# Antibody replacements against an archaeal diadenosine tetraphosphate hydrolase

Target, diadenosine tetraphosphate hydrolase (possibly one domain of it): MDNCLFCGIVEERIPAYKIYEDNKHIAILDIYPAVRGQSLVLPKKHHGSYVFEMKEDDYVALMVASRNVAKLTDDKLRSLRTCMVMEGMEVNHAHIKLYPIYEVLTNIASGTIDLNKYPGHINTKHGERMSESELEKVLVKFK

Starting antibody Fv: VH: DVQLQQSGAELVRPGASVKLSCKASGYDLTSVFLHWVKQTPVHGLEWIGAILPAAGYTAYSQKFKGKATKTADKSSSTAYMELRSLTSEDSAVYYCTIRQSGEDDEDYWGQGTLVTVSS VL: DIVMTQSPKSMSMSVGERVTLSCKASENVLDSLSWYQQKPEQSPKLLIYGASNRYTGVPDRFTGSGSATDFTLTLSSVQAEDLADYYCGQDLKWPKTFGAGTKLELK

Here is the predicted structure of the unmutated complex.
């Protein structure tokens, strides 16, 4: 699709930092990451961004690819875990956001965290644009 | 040219097992779902399940859990389905099929394998 | 499981007549509805996908329409080579499910 940012990336008309590829999917680094190594997993074919309306074949394949990328991310970036978010409010092409988590709040049960002020481990608001050199440093970890 | 070539007809005894094959040529089987479908005059077309060979992921219709087992050999681009504890209810034509969504969909069916379970 | 109900079960037609086949889903399948043609001793062949898109090589006399739960296949002018069984199938959710078929015969 000529007007789709992610289709342009898949067709290599738009540069991206690719960390994973299979026959039907790619994963790329987010260039406005909220956390280091934040990535997007997207199908090569254009699907609408509300993934819960995808055909089950396509939905399950995307979830399997996302799991593979999350495991790869934890291994290569040494995160404790990776969180997965589906939003799809800005680009109308199916994608799964992956957020590597390097630190987990340890003590909700002990009452050391004020739950009314706890911001959560994930904020989907865009971070600042990461420089090309910093993105390359992250990319090298996946090679 | 994409083709799904299925194994030949089977005549089998009740209680036995049979292993059907589906070889893809001209198509990379590893990262796509391959589906199996049963056809009988009584029940029509029934989905048995799917396999995603690269991930080893399988799914089965509830009706066929315990009856069917799907595997794949990535190096030969061949998917397999084994049917166990055969009865006359298992006599059917079995198809393998690939369907890809896209701007233009792709749809491929094997020629079908007739399984006859003799009483 | 999503039940697909086709009607009529069969119909007899003369060459050149207009034919309308019905397929109803027990749940909303969006536009994830396909129509297949099957001739004797052949595998099903895709005619229509996404409710209304013709598959490659399918003549324009075949038209699919509908959405959600109610779908129609129309042949504007039946030809002798169109004699077959016609199935609808949904692939939004697993298990993929198919209608019982409509048999199209010549008078």
């Amino acid at each position: 699709m000529d007007n789709c940012l992610f289709c342009g990336i898949v067709e290599e008309r738009i540069p991206a930092y690719k960390i994973y590829e299979d026959n039907k999917h790619i994963a790329i680094l987010d260039i406005y990451p909220a956390v280091r190594g934040q990535s997007l997993v997207l199908p090569k074919k254009h699907h609408g961004s509300y993934v819960f309306e995808m055909k089950e074949d396509d939905y399950v394949a995307l979830m399997v690819a996302s799991r593979n990328v999350a495991k790869l991310t934890d291994d290569k970036l040494r995160s404790l875990r990776t969180c997965m978010v589906m939003e799809g409010m800005e680009v109308n092409h199916a994608h799964i956001k992956l957020y590597p988590i390097y630190e987990v709040l340890t003590n909700i049960a002990s009452g050391t965290i004020d739950l009314n002020k706890y911001p959560g481990h994930i904020n989907t608001k865009h971070g600042e644009r990461m420089s090309e050199s910093e993105l390359e440093k992250v990319l090298v970890k996946f090679k | 040219d994409v083709q799904l070539q299925q194994s030949g007809a089977e005549l089998v005894r009740p209680g036995a097992s049979v292993k059907l094959s589906c070889k893809a040529s001209g198509y990379d089987l590893t990262s796509v779902f391959l589906h199996w479908v049963k056809q009988t005059p009584v029940h029509g077309l029934e989905w048995i399940g799917a396999i995603l060979p690269a991930a080893g992921y399988t799914a089965y219709s509830q009706k066929f859990k315990g009856k069917a087992t799907k595997t794949a050999d990535k190096s030969s681009s061949t998917a397999y389905m084994e049917l166990r504890s055969l009865t006359s209810e298992d006599s059917a034509v079995y198809y393998c099929t690939i369907r890809q969504s896209g701007e233009d969909d792709e749809d491929y069916w094997g020629q079908g394998t007739l399984v006859t379970v003799s009483s | 499981d999503i039940v697909m109900t086709q009607s009529p079960k069969s119909m007899s037609m003369s060459v050149g007549e207009r034919v309308t086949l019905s397929c109803k889903a027990s749940e909303n399948v969006l536009d994830s509805l396909s129509w297949y043609q099957q001739k004797p001793e052949q595998s099903p062949k895709l005619l229509i996908y996404g409710a209304s898109n013709r598959y490659t090589g399918v003549p324009d006399r075949f038209t699919g329409s509908g959405s959600a739960t109610d779908f129609t296949l129309t042949l504007s002018s039946v030809q002798a080579e169109d004699l077959a069984d016609y199935y609808c199938g949904q692939d939004l959710k697993w298990p993929k499910t198919f209608g019982a078929g409509t048999k199209l015969e010549l008078k």

The target site joined a polar segment, D22 to H25, with a helical face carrying acidic E56, D57 and D58, nonpolar V60, A61 and V64, and basic R67. Target K45 and K55 lay in neighbouring loops.

Antibody residues are marked heavy or light and numbered sequentially along each chain. All structures and outcomes here were computed, and none should be taken as an experimental finding.

## 1. Heavy S31G

The modelled interface improved greatly with heavy S31G. In CDR-H1, the serine had rested against target N23, whereas glycine only grazed target D22, K24, H25 and A61. Neighbouring heavy T30 now met target D22 and hydrogen-bonded to the N23 backbone, although heavy D28 and S101 lost hydrogen bonds. Removing the side chain probably let the loop settle closer. This variant became the incumbent.

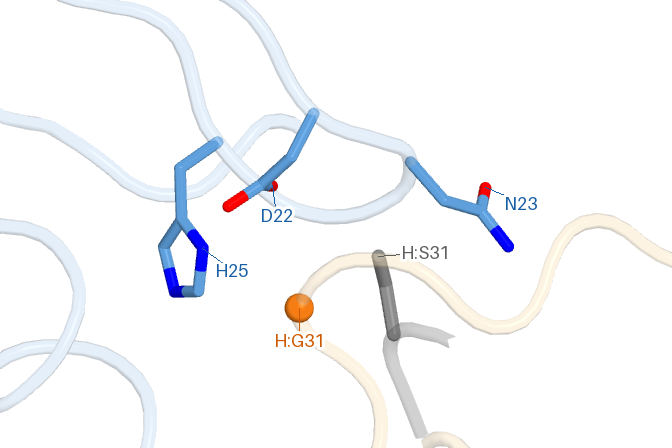
Heavy S31G is shown with the old side chain gray, the new residue orange, and target D22, N23 and H25 blue. Here and below, any dashes link polar atoms that lie close in one sampled model; some don't hold up in repeat predictions, and the text doesn't count them.

## 2. Heavy T30Y + heavy Y57W

Heavy T30Y + Y57W was predicted to be strongly deleterious. The threonine had bonded to the target N23 backbone, and the CDR-H2 tyrosine had covered target V60 and V64. Both replacements added bulk, but the complex could not be modelled reliably, so crowding remained a guess.

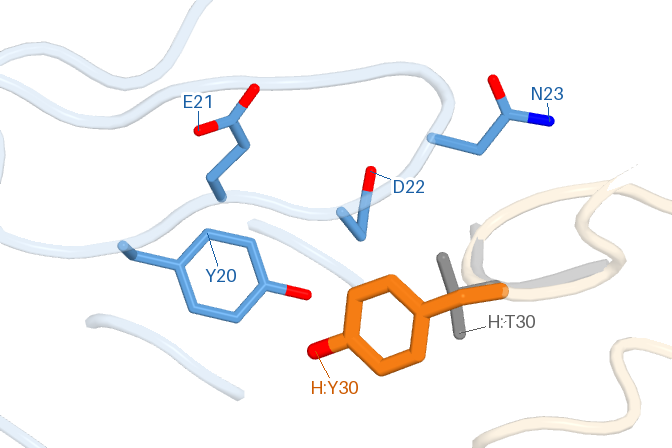
Heavy T30Y is overlaid on the earlier design's pose beside target Y20, E21, D22 and N23.

## 3. Heavy T30S + light K96F

Predicted affinity was higher for heavy T30S + light K96F. Serine preserved the threonine's contacts with target D22 and N23, suggesting that the methyl group was dispensable. In CDR-L3, phenylalanine lay against target D57, where lysine had formed a salt bridge. Heavy Y27, V32 and Q100 also gained contact with target K24. Neither replacement was tested alone, and both entered the incumbent.

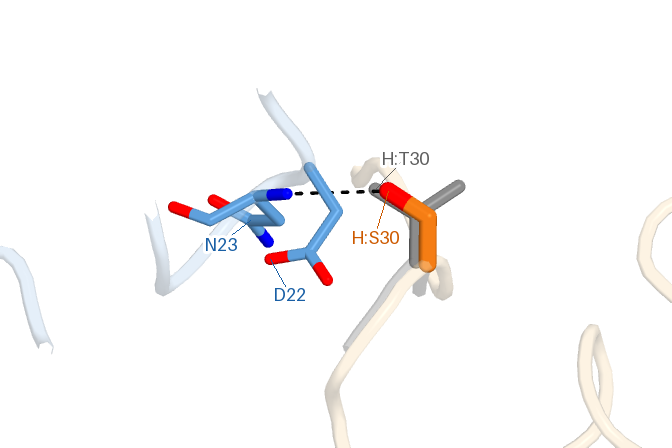
Heavy T30S appears beside target D22 and N23.

## 4. Heavy S30G + heavy H35K + light D91N

With heavy S30G + heavy H35K + light D91N, the modelled interface deteriorated sharply. The variant removed a hydroxyl bonded to target N23, a histidine bonded to target D57 and a carboxylate paired with target K55. Any of these losses could have mattered, but no dependable structure emerged to distinguish them.

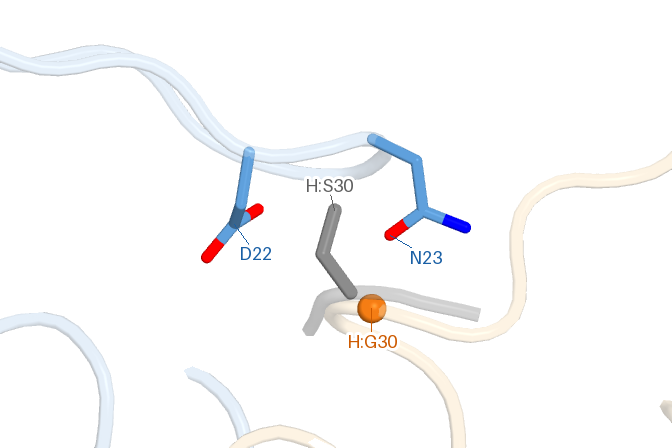
Heavy S30G is drawn with target D22 and N23.

## 5. Heavy F33M + light L92H

Heavy F33M + light L92H was predicted to be neutral. Methionine reached target D57, V60 and A61 as phenylalanine had, apparently an adequate nonpolar substitute. Histidine gave up the leucine's packing against target K55 but retained the main-chain hydrogen bond to target E56. The incumbent was kept.

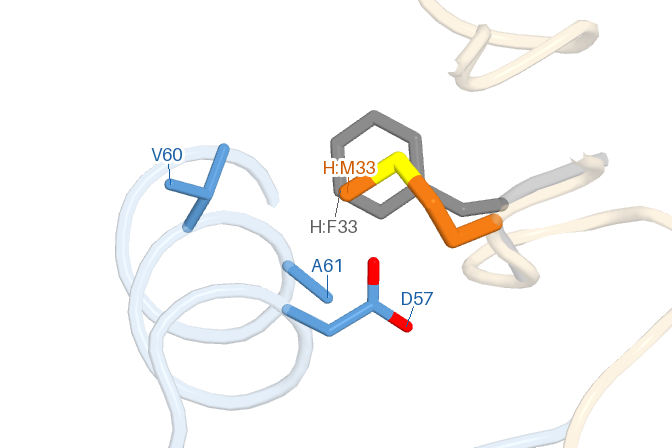
Heavy F33M is shown with target D57, V60 and A61.

## 6. Heavy Y57D

Predicted affinity was essentially unchanged by heavy Y57D. Aspartate still touched target V64, lost the ring's contact with target V60 and formed a salt bridge to target R67. The charge pair may have offset the lost packing. The replacement was not adopted here.

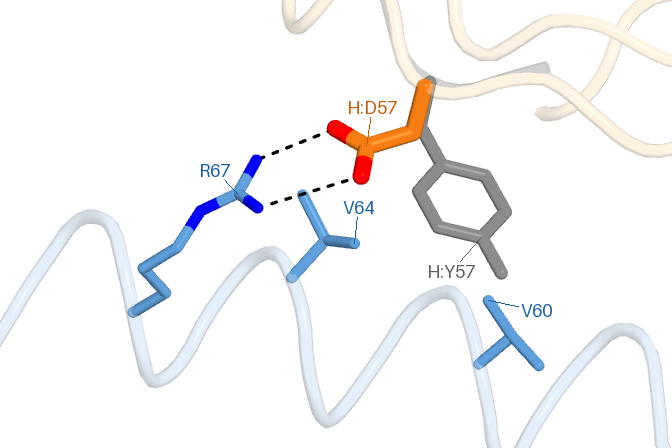
Heavy Y57D appears with target V60, V64 and R67.

## 7. Heavy D28V + heavy G31S + light D91S

Predicted affinity was far lower with heavy D28V + heavy G31S + light D91S. Heavy D28 had engaged target N23, and light D91 had paired with target K55. The new arrangement was too uncertain to interpret, although reversal of the first variant's glycine was a likely contributor.

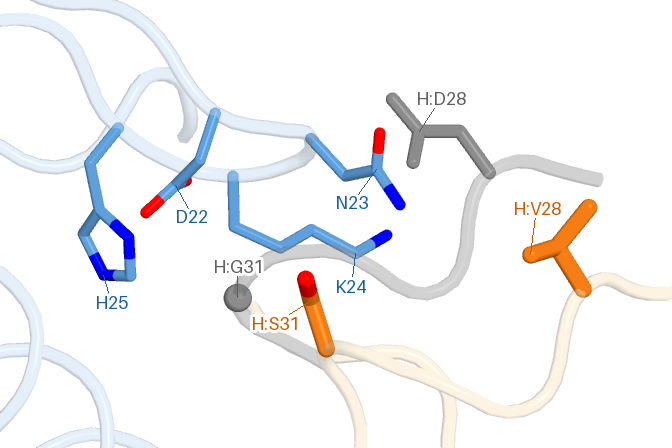
Heavy G31S + D28V is drawn beside target D22, N23, K24 and H25.

## 8. Heavy Y27L + heavy D28E + heavy S30Q

The modelled interface deteriorated greatly after heavy Y27L + D28E + S30Q. Leucine could not supply the tyrosine's hydrogen bond to target K24. Glutamate and glutamine bonded to target N23 through their backbones, but lost their predecessors' packing against target N23 and D22, respectively. Heavy E103 also approached the like-charged target E11. A looser CDR-H1 fit was a plausible cause.

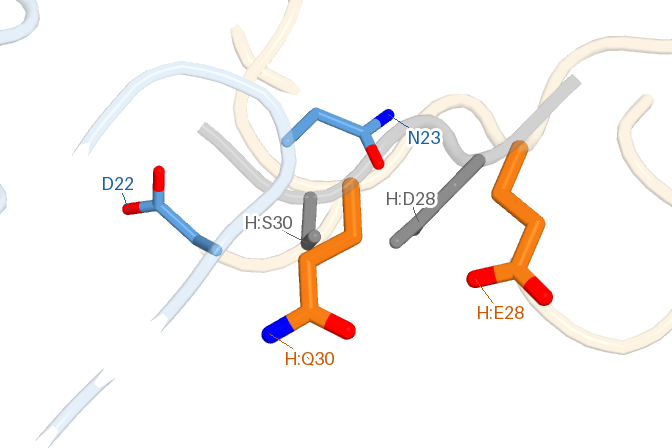
Heavy S30Q + D28E is shown with target D22 and N23.

## 9. Heavy F33Y

Heavy F33Y was predicted to be severely deleterious. Phenylalanine had lain across target D57, V60 and A61, while the tyrosine variant could not be placed with confidence. The added hydroxyl may have lacked room or a hydrogen-bonding partner against this helix.

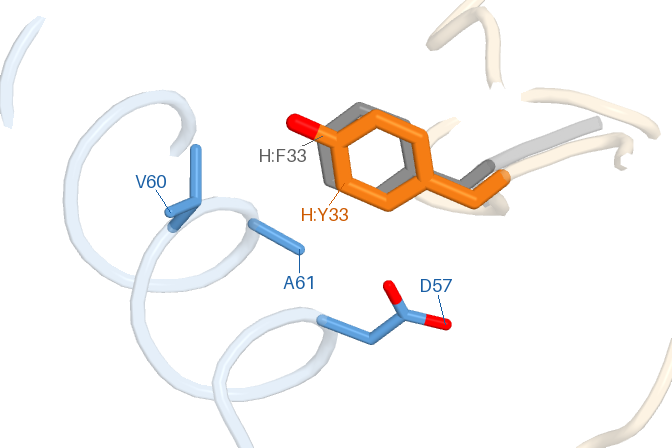
Heavy F33Y appears beside target D57, V60 and A61.

## 10. Heavy D28T + light W94Y

Heavy D28T + light W94Y gave much lower predicted affinity. Threonine lost the aspartate's hold on target N23, and neighbouring heavy Y27 and S30 also lost contacts. Tyrosine preserved the tryptophan's hydrogen bonds to target E56 and D57, but its smaller ring no longer covered D57 and V60. Either change could have been responsible.

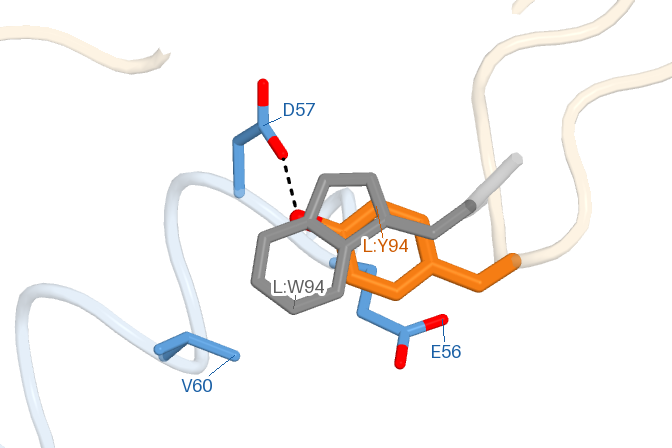
Light W94Y is drawn with target E56, D57 and V60.

## 11. Heavy F33L

The predicted effect of heavy F33L was neutral. Leucine kept contact with target D57 but fell short of V60 and A61. Together with the methionine and tyrosine results, this suggested that nonpolar character mattered more here than an aromatic ring. The incumbent retained phenylalanine.

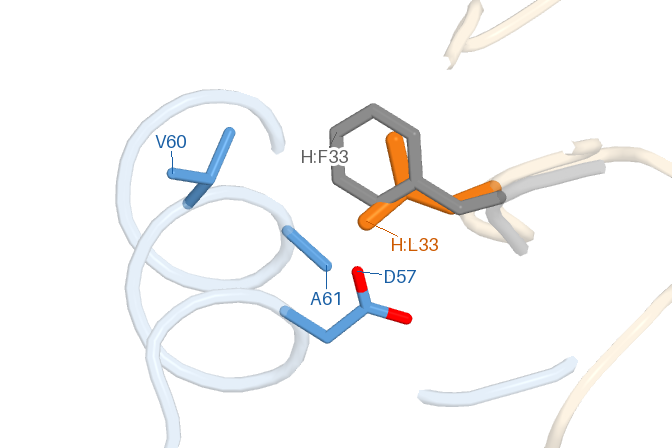
Heavy F33L is shown beside target D57, V60 and A61.

## 12. Heavy Y27L + light S32A

Predicted affinity was lower with heavy Y27L + light S32A. In CDR-L1, alanine sat more firmly against target K55 than serine had. Leucine, however, only brushed target N23, and target K24 lost both its hydrogen bond to heavy Y27 and its salt bridge to heavy E106, which turned to target K45. The losses around K24 may have outweighed the gains.

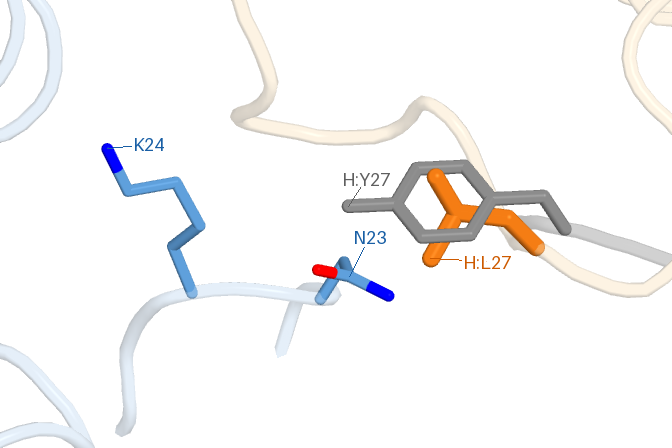
Heavy Y27L appears with target N23 and K24.

## 13. Heavy F33Y + light S32Y

The modelled interface deteriorated sharply with heavy F33Y + light S32Y. Heavy Y33 touched target D57 and V60 but lost A61. Light Y32 reached the target E53 backbone and leaned on K55, while heavy S101, light D91 and light L92 lost their packing against that lysine. Heavy F33Y, already strongly deleterious in the model, could have sufficed.

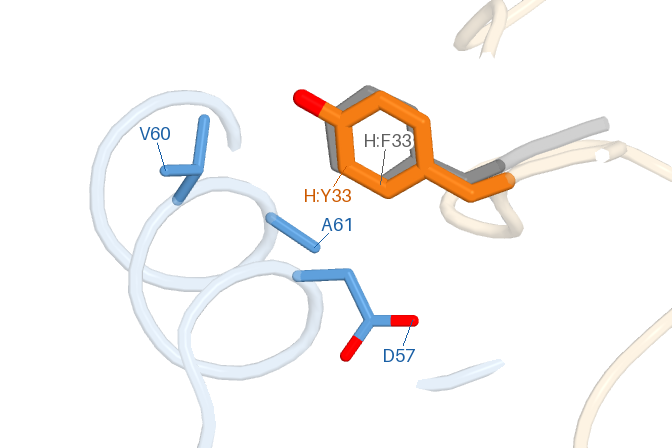
Heavy F33Y is drawn with target D57, V60 and A61.

## 14. Heavy Y27F + heavy A55L + light S32G

A strongly deleterious effect was predicted for heavy Y27F + heavy A55L + light S32G. The tyrosine had hydrogen-bonded to target K24, while the alanine and serine had only skimmed target V64 and K55. Without a trustworthy model of the complex, the cause stayed unresolved.

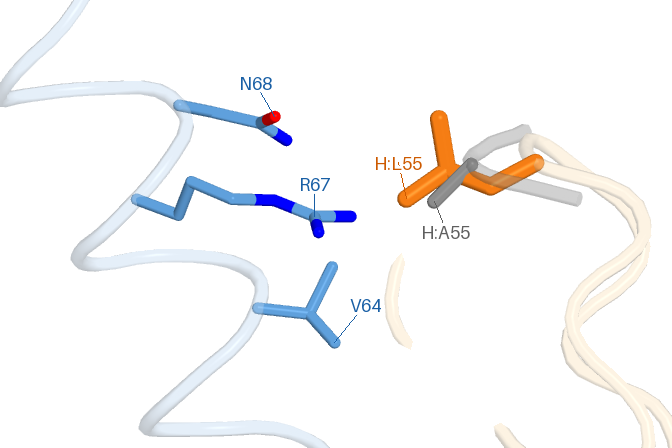
Heavy A55L is shown with target V64, R67 and N68.

## 15. Heavy L29I + heavy G31M + heavy E106F

Heavy L29I + G31M + E106F left predicted affinity far lower. Heavy position 29 had no lasting target contact before or after. Methionine reached target D22, V64 and A65, but heavy S30 lost its bonds to the target N23 backbone, consistent with a side chain at heavy 31 displacing the loop. Phenylalanine also abolished the glutamate's salt bridge to target K24.

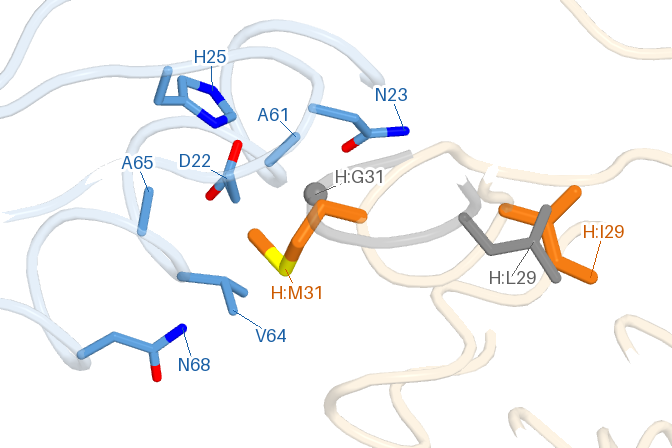
Heavy G31M + L29I appears with target residues including D22, N23, V64 and A65.

## 16. Heavy L52M + heavy Y57D + heavy S101D

Heavy L52M + Y57D + S101D was predicted to be beneficial. In CDR-H2, methionine extended the leucine's contact with target V64 to A61, and heavy D57 paired with target R67. In CDR-H3, heavy D101 traded the serine's contacts with target K55 and D58 for salt bridges to target K24 and K45. Since heavy Y57D alone had been neutral, the gain probably involved the added packing, the lysine pairing or both. All three replacements entered the incumbent.

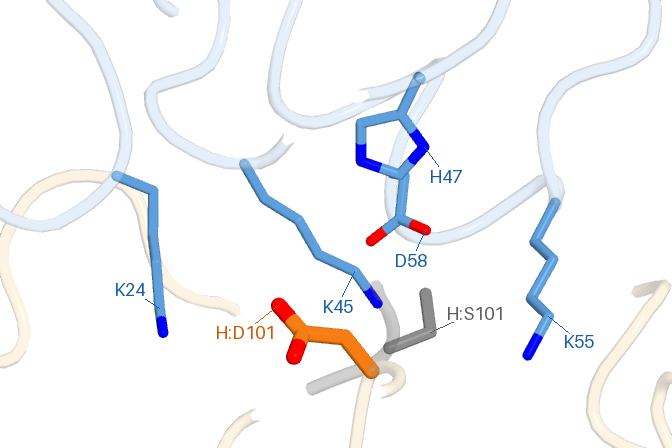
Heavy S101D is drawn with target K24, K45, H47, K55 and D58.

## 17. Heavy G31S + heavy D57Y + heavy Q100E

With heavy G31S + D57Y + Q100E, the modelled interface deteriorated greatly. Serine bonded to target D22, but heavy S30 lost its backbone pairing with target N23, again suggesting a displaced loop. Tyrosine touched target V60 and gave up V64 and R67. Glutamate, replacing a disengaged glutamine, bridged to target K24 and K45 but sat near acidic target D58.

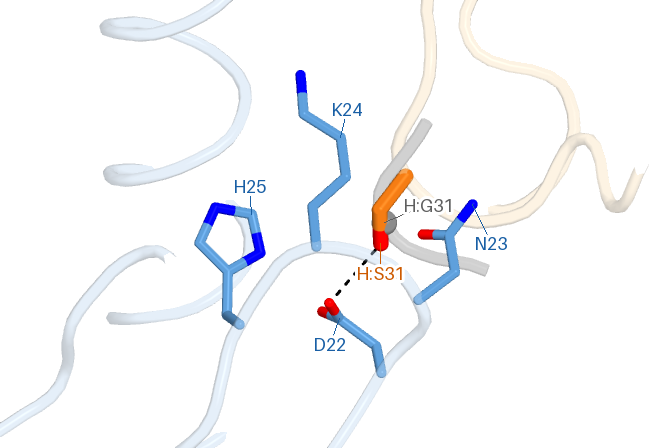
Heavy G31S is shown beside target D22, N23, K24 and H25.

## The resulting design

Variant 16 was the best overall, with a modelled interface greatly improved over the start. It carried heavy T30S + S31G + L52M + Y57D + S101D and light K96F.

Final sequence: VH: DVQLQQSGAELVRPGASVKLSCKASGYDLSGVFLHWVKQTPVHGLEWIGAIMPAAGDTAYSQKFKGKATKTADKSSSTAYMELRSLTSEDSAVYYCTIRQDGEDDEDYWGQGTLVTVSS VL: DIVMTQSPKSMSMSVGERVTLSCKASENVLDSLSWYQQKPEQSPKLLIYGASNRYTGVPDRFTGSGSATDFTLTLSSVQAEDLADYYCGQDLKWPFTFGAGTKLELK

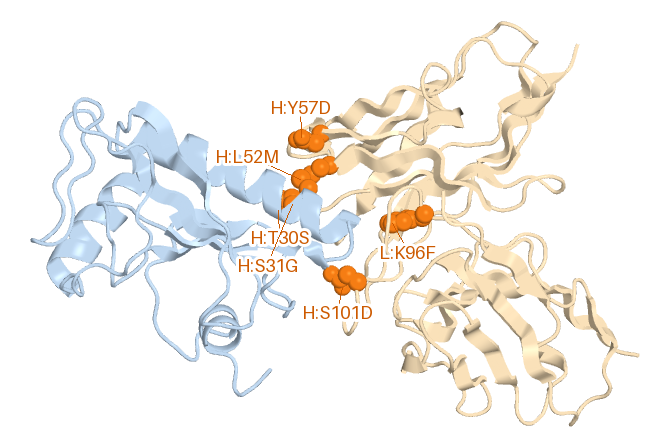
The whole complex shows the target in pale blue and the antibody in pale orange, with side chains changed from the start as orange spheres.

## What this target wants from a binder

The predictions favored a close backbone fit at target D22 and N23, with glycine at heavy 31 and a small hydroxyl residue at heavy 30. That glycine was the only gain isolated by a single replacement. Heavy Y27 and D28 supported the fit, and every variant altering them fared worse, though always alongside other changes.

Against the target helix, the models favored a nonpolar residue at heavy 33, where phenylalanine, leucine and apparently methionine served. In the best design, heavy M52 and light W94 shared the V60, A61 and V64 patch, while heavy H35, heavy R99, light W94 and light F96 surrounded target D57.

The target's basic residues were met by carboxylates: light D91 at K55, heavy D101 at K24 and K45, heavy D104 and E106 at K24, and heavy D57 at R67. Salt bridges alone did not ensure higher predicted affinity, since one was added without benefit and another was lost in an improved variant.

The predictions argued most clearly against tyrosine at heavy 33 and against adding a side chain at heavy 31, where new side-chain contacts came with the loss of neighbouring backbone pairing.